Client: My starting design is a 74-residue minibinder against the UPF0215 protein Mcup_0002 from Metallosphaera. How does it sit?

Target sequence: MLISGVDDGFFPLSYKGGKGKSPLVVTLFEDLAFKDVNLGFITVDGSDAKEAFCKINWGVTTIFDGVTFAGFNYIIPDKNYIIFYGYRPNVAKVKLALDKHFHDDREEKIISILERLVRIESRWGPVYLYTDLDLTLARNLIDKYQVLSKYPEPIRYAHVIGKALGHWHARC

Starting binder: MSKKDKKKEKEDKKELKEAVKAFKKAVKNWKGKSLKEIAIELAKIMMKFNFDNEDKEDRIAKAIVKEFMKVKKK

Predicted structure:
Amino acid sequence: MLISGVDDGFFPLSYKGGKGKSPLVVTLFEDLAFKDVNLGFITVDGSDAKEAFCKINWGVTTIFDGVTFAGFNYIIPDKNYIIFYGYRPNVAKVKLALDKHFHDDREEKIISILERLVRIESRWGPVYLYTDLDLTLARNLIDKYQVLSKYPEPIRYAHVIGKALGHWHARC
Amino acid sequence: MSKKDKKKEKEDKKELKEAVKAFKKAVKNWKGKSLKEIAIELAKIMMKFNFDNEDKEDRIAKAIVKEFMKVKKK
Repeated sequence: MLISGVDDGFFPLSYKGGKGKSPLVVTLFEDLAFKDVNLGFITVDGSDAKEAFCKINWGVTTIFDGVTFAGFNYIIPDKNYIIFYGYRPNVAKVKLALDKHFHDDREEKIISILERLVRIESRWGPVYLYTDLDLTLARNLIDKYQVLSKYPEPIRYAHVIGKALGHWHARC
Repeated sequence: MSKKDKKKEKEDKKELKEAVKAFKKAVKNWKGKSLKEIAIELAKIMMKFNFDNEDKEDRIAKAIVKEFMKVKKK
């Protein structure tokens, strides 16, 4: 079975407001084996993350590390997805930040998902999912991929790769 | 700081040293490799370590990039 994970990378605070780019990382796993990775770059606080994801994904079931990437850039997936949070987001705090800095329709899209996260018990405590999959299937996928931590391996790998590449990109 | 916390901190420092050592060895062979190839090798190294907090991840990532920049500069 093929599955992907998505995360962004490190970016300096000075990139806020669209002033720089951060990695977007899409991993590919076959069962528990890391097989491949694709990379893109997205605008910090921009609106290009969905387009970047569409160019580099494999069209398989995908776990996203949240709904926002590189600040308040965002990906609203179309199908076969799990939006994953290891903790319940502070929706009020997110709404305040969005109200202050953004005047497009991203706030409605992001907040709608955050308000609809479903709590699922896991071996490392509760996790919070928004998914178009059957919930039993999604729970079983999360459990299968929680190998070393609360974070499923596809997004754990994407996270670490994105941190390293983001630090590298910022120095270049 | 409890005895359990001190033991975990010592283990984290050991893991950081091992990650940097593995990266130094791998990066000697990265000359001419694409960004994707580097990301794959990075992922292989990261498989060996448990990243259970954001500070540890940042320290490992920064150390790895620092070693990579030394090799690429040559």

Consultant: None of these binders has been made or tested, so every structure and binding effect here is a prediction. The binder lays its second and third helices against a target helix that includes R156 through R171. Binder L35, I38, L42, A43, M46 and M47 cover a largely nonpolar surface, including target F34, F41, Y157, V160, I161, A164, L165 and W168. Binder V65 and F68 also meet W168. Salt bridges join binder K36 to target D36, and binder E57 and D58 to target K163.

Client: With that as the baseline, how would you rate the replacement F68M?

Consultant: Most likely neutral for predicted binding. In the third helix, phenylalanine rests against target W168. The more flexible methionine also reaches H167 and R171, with a backbone hydrogen bond to R171, but binder L35 loses touch with W168. The wider reach brings no clear gain, so the baseline stays.

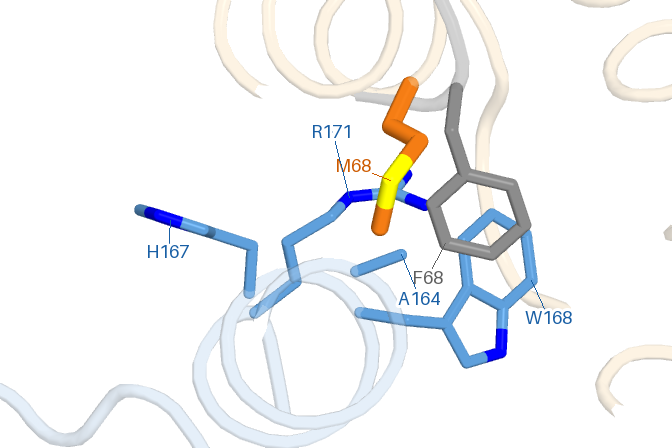
F68M near target A164, H167, W168 and R171, with the old binder overlaid on the new pose, the old side chain gray, the new one orange and target residues blue. Each close-up shows one of several predicted models, with close polar atoms joined by dashes; some don't hold up in repeat predictions, and the text doesn't count them.

Client: Is I40E an upgrade?

Consultant: No, a predicted downgrade. Isoleucine, in the second helix, only grazes target F34, D36 and V37. With glutamate the binder cannot be placed reliably, so there are no new contacts to read. One plausible cause is repulsion from the negatively charged D36.

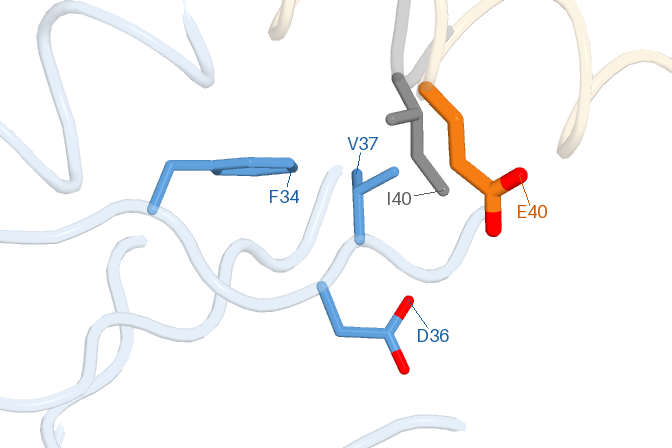
I40E beside target F34, D36 and V37.

Client: Good or bad for binding: I40H?

Consultant: Neither, by the prediction. Histidine sits more fully against those same target residues and hydrogen-bonds to D36. A mostly uncharged hydrogen-bond donor seems to suit that acidic neighbor better than glutamate does, but it offers no clear advantage over isoleucine, which stays.

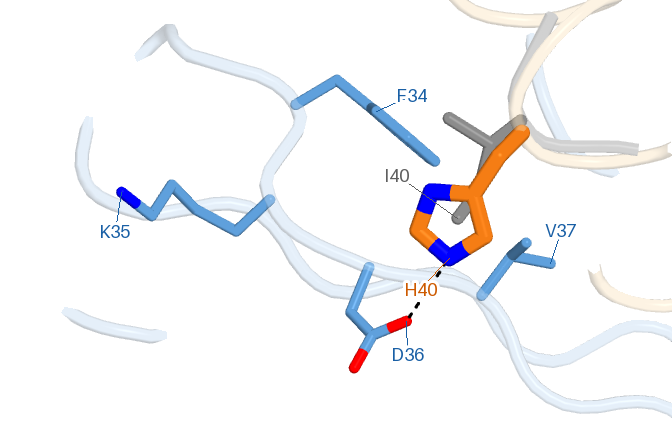
I40H beside target F34, K35, D36 and V37.

Client: What does M47V/A61Y do to binding?

Consultant: Nothing, as modelled. Valine keeps methionine's contact with target Y157. In the third helix, tyrosine retains alanine's contact with target K163 and adds a hydrogen bond to H167. However, binder D58 loses its salt bridge to K163, so gains and losses may cancel. Neither replacement is kept.

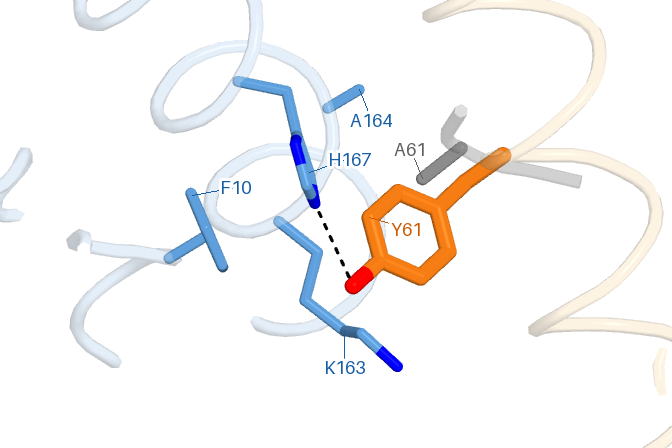
A61Y with target F10, K163, A164 and H167.

Client: How does L35M/E54P alter the interaction?

Consultant: The predicted interaction is essentially unaltered. Leucine, in the second helix, touches target F41, L165 and W168, while methionine holds only L165. In the third helix, glutamate just brushes target K163, and proline makes no lasting contact. The design seems to tolerate these losses, but the baseline stands.

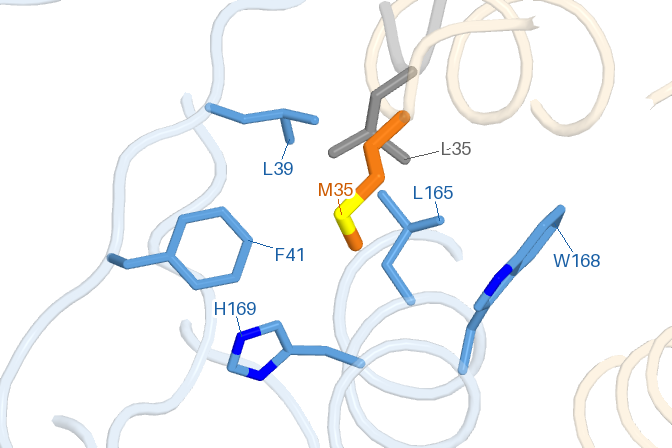
L35M among target L39, F41, L165, W168 and H169.

Client: Is I40R/E57K an upgrade over the baseline?

Consultant: No, it's expected to be a downgrade. Binder I40 lies at the edge of the interface, while E57 hydrogen-bonds to target H159 and pairs with K163. The variant has no dependable placement. Lysine would put a positive charge beside K163, which could repel it, but the bulky arginine arrives too and may share the blame.

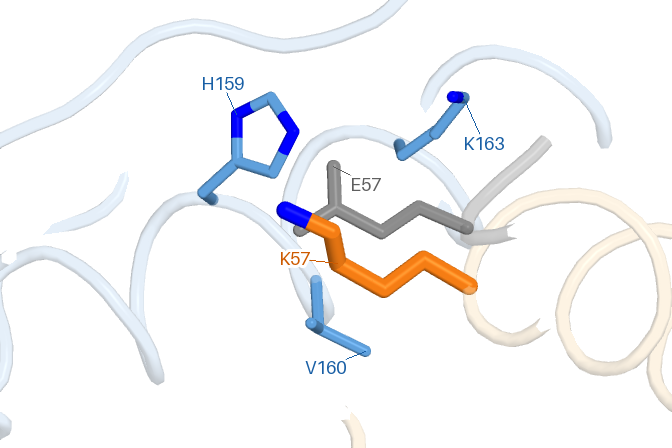
E57K near target H159, V160 and K163.

Client: How do you rate F68L/K72A?

Consultant: Its predicted effect is most likely neutral. Leucine preserves phenylalanine's contact with target W168, so an aromatic ring appears unnecessary there. Binder K72, near the end of the third helix, only skims W168, and alanine has no consistent contact. The pair is not carried forward.

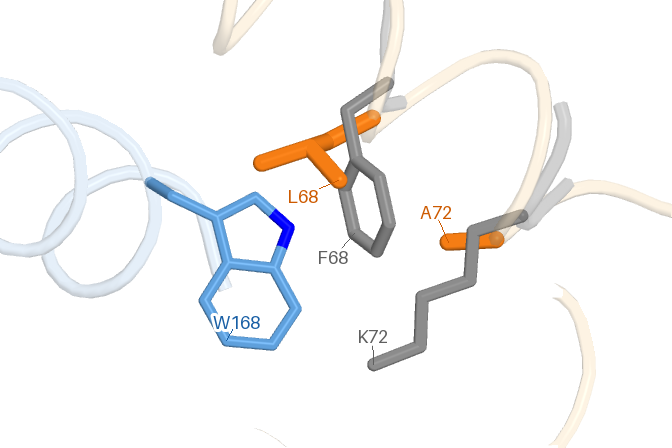
F68L/K72A beside target W168.

Client: Would L42I/M69Q be an upgrade?

Consultant: Yes, a predicted upgrade, and it becomes the baseline. In the second helix, leucine touches target A164, whereas isoleucine also reaches I161 and L165. Binder I38 gains L165 and M46 gains R156, though L35 loses W168. In the third helix, M69 scarcely meets target R171 and C172, and glutamine has no stable contact. Isoleucine's earlier branching may fit this nonpolar patch better, but this round cannot divide the credit between the replacements.

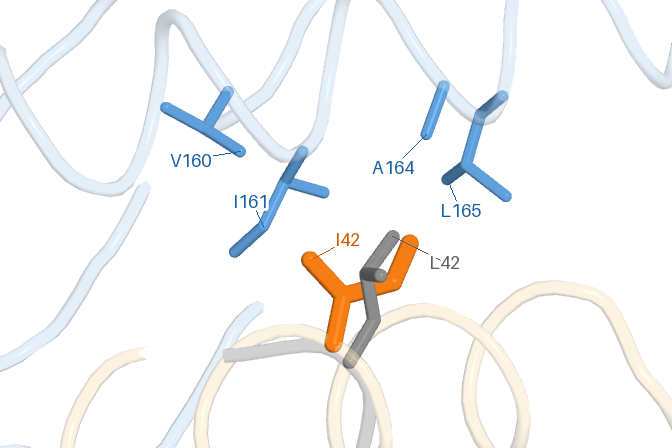
L42I against target V160, I161, A164 and L165.

Client: Is M46Q good or bad for binding?

Consultant: Bad, according to the prediction. Methionine, in the second helix, lies across target R156, Y157 and V160. Glutamine keeps only V160, and binder K36 loses a hydrogen bond to target N38. The side chains are similar in length, which suggests that a polar amide is a poor match for this nonpolar surface. Methionine stays.

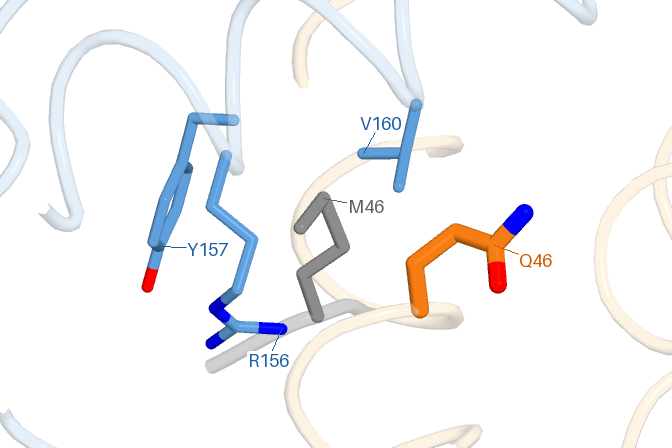
M46Q beside target R156, Y157 and V160.

Client: Give me a verdict on the binding consequence of N53E.

Consultant: None, as computed. Neither asparagine nor glutamate at this binder loop position keeps hold of the target, so the added charge has no evident partner. Binder K72 picks up target W168 elsewhere, without clear benefit. The baseline is unchanged.

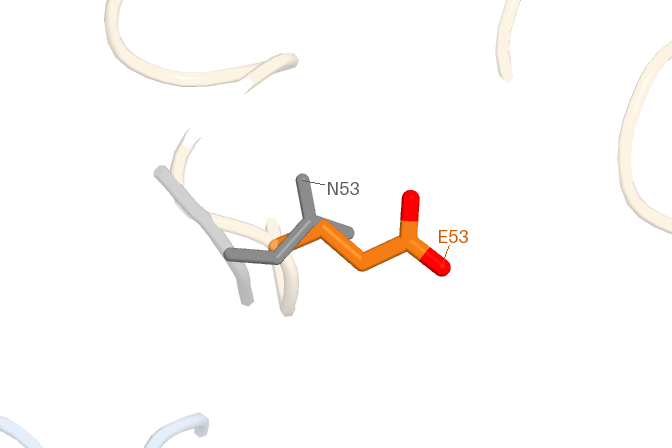
N53E, with no target residue close enough to be drawn.

Client: How does A43S/E57D change the interaction?

Consultant: The predicted interaction is diminished. Serine keeps alanine's contacts with target F34 and Y157. Binder E57 touches target V160 in this baseline, and the shorter aspartate keeps that contact while adding a salt bridge to R156. The contacts alone don't explain the decline. Placing a hydroxyl against aromatic rings may be costly, but either replacement could be responsible, and both are dropped.

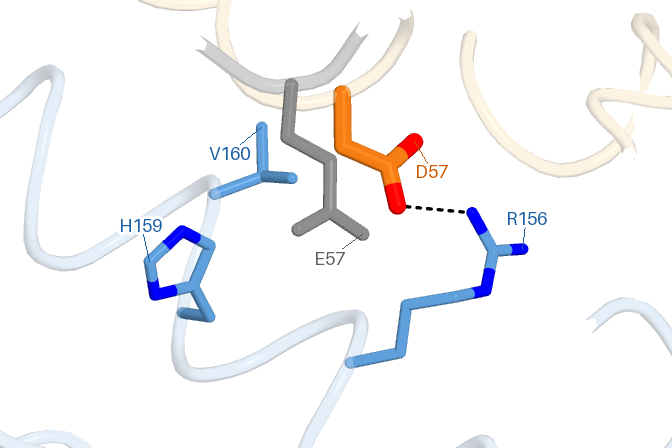
E57D near target R156, H159 and V160.

Client: Does A61R improve on the baseline?

Consultant: No, it's a sideways move in predicted binding. Arginine lies against target K163 as alanine does, and binder V71 gains W168. As in the tyrosine variant, binder D58 loses its salt bridge to K163. There seems to be room for a large side chain here but little reward, so alanine stays.

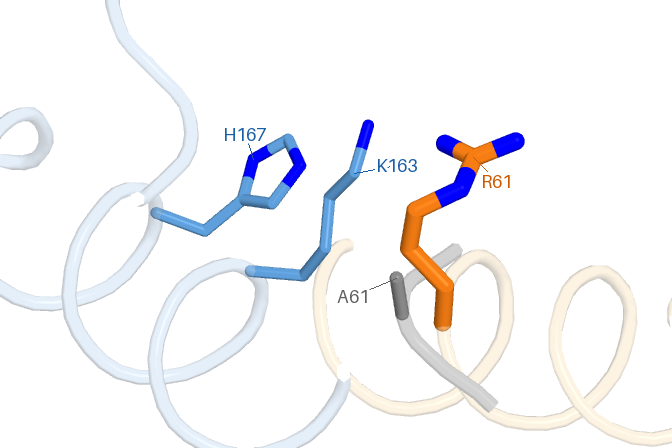
A61R beside target K163 and H167.

Client: What's your rating for F51I?

Consultant: Most likely beneficial, and the predicted gain is large. This residue sits in the loop between the binder's second and third helices. Both phenylalanine and isoleucine hydrogen-bond to target R156 through the backbone, so the contacts don't account for the gain. Perhaps the smaller, branched side chain lets the loop settle better. F51I joins L42I/M69Q in the baseline.

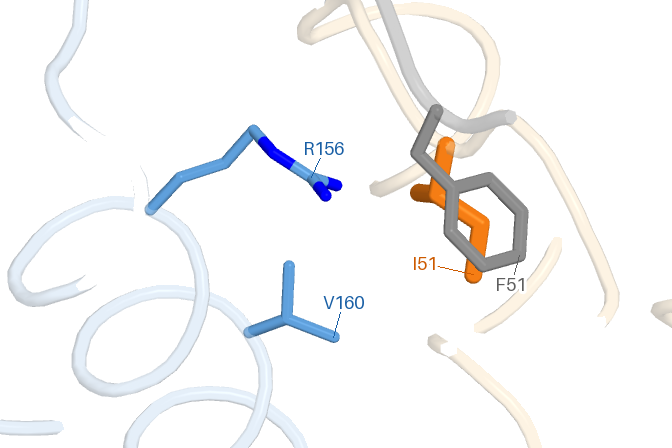
F51I near target R156 and V160.

Client: Is F68L on its own an upgrade?

Consultant: Yes, it's predicted to be one, and it is carried forward. Leucine keeps the contacts that phenylalanine now makes with target H167 and W168. Binder I42 and I64 gain contact with target A164, while K36 loses its hydrogen bond to target N38. The smaller side chain may let the helices nestle closer. Since it is neutral alongside K72A in the starting design, the benefit seems to depend on the surrounding sequence.

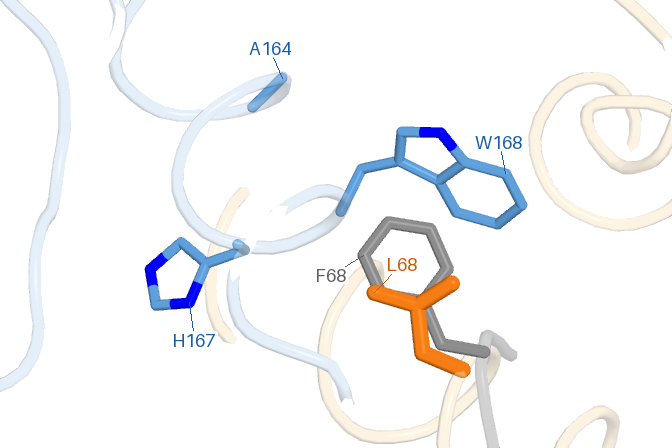
F68L beside target A164, H167 and W168.

Client: Good or bad: I51A/A61I?

Consultant: Bad for predicted binding. Alanine retains the loop's backbone hydrogen bond to target R156. Isoleucine at binder position 61 extends from target K163 to V160 and A164, and binder E57 gains a salt bridge to R156. However, binder I38 loses target L165 and W168, and I42 loses A164. The added bulk may lift the second helix, or alanine may support the loop too little. The round cannot separate these possibilities, and the baseline holds.

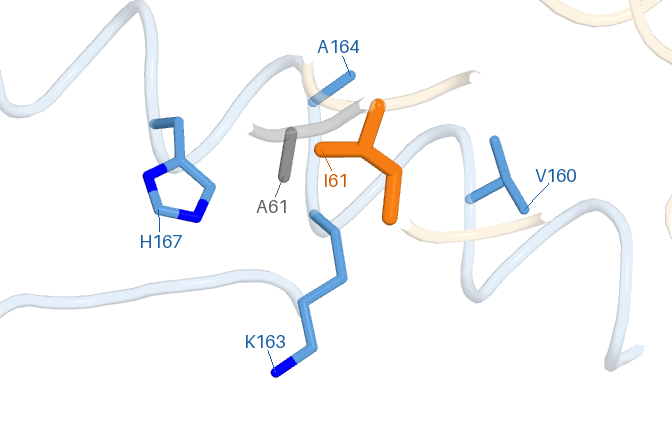
A61I among target V160, K163, A164 and H167.

Client: Which design comes out best overall?

Consultant: The one carrying L42I/F51I/F68L/M69Q. Its predicted binding is far better than that of the start, and its interface is modelled with confidence.

Final binder: MSKKDKKKEKEDKKELKEAVKAFKKAVKNWKGKSLKEIAIEIAKIMMKFNIDNEDKEDRIAKAIVKELQKVKKK

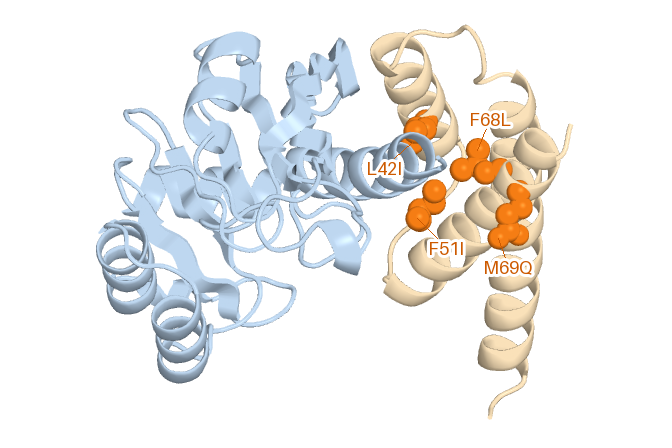
The whole final complex, with the target pale blue, the binder pale orange and the side chains that differ from the start as orange spheres.

Client: So what does this target want from a binder?

Consultant: The predictions favor nonpolar side chains along its helix. Binder I38 covers target L165 and W168, I42 meets I161, A164 and L165, and M46 spans R156, Y157 and V160. Small A43 fits against target F34 and Y157, while I64, V65 and L68 cover A164, H167 and W168. In this setting, leucine is favored over phenylalanine at binder position 68. The clearest gain comes from isoleucine at loop position 51, whose backbone bonds to target R156.

Around that core, the favored design keeps binder K36 paired with target D36, E57 bonded to H159 and D58 paired with K163. The predictions argue against an acid at binder position 40 and a polar amide at 46. With less certainty, because they come in pairs, they also disfavor I40R/E57K, A43S/E57D and I51A/A61I. Larger side chains at binder position 61 bring no predicted gain, even when they touch more of the target.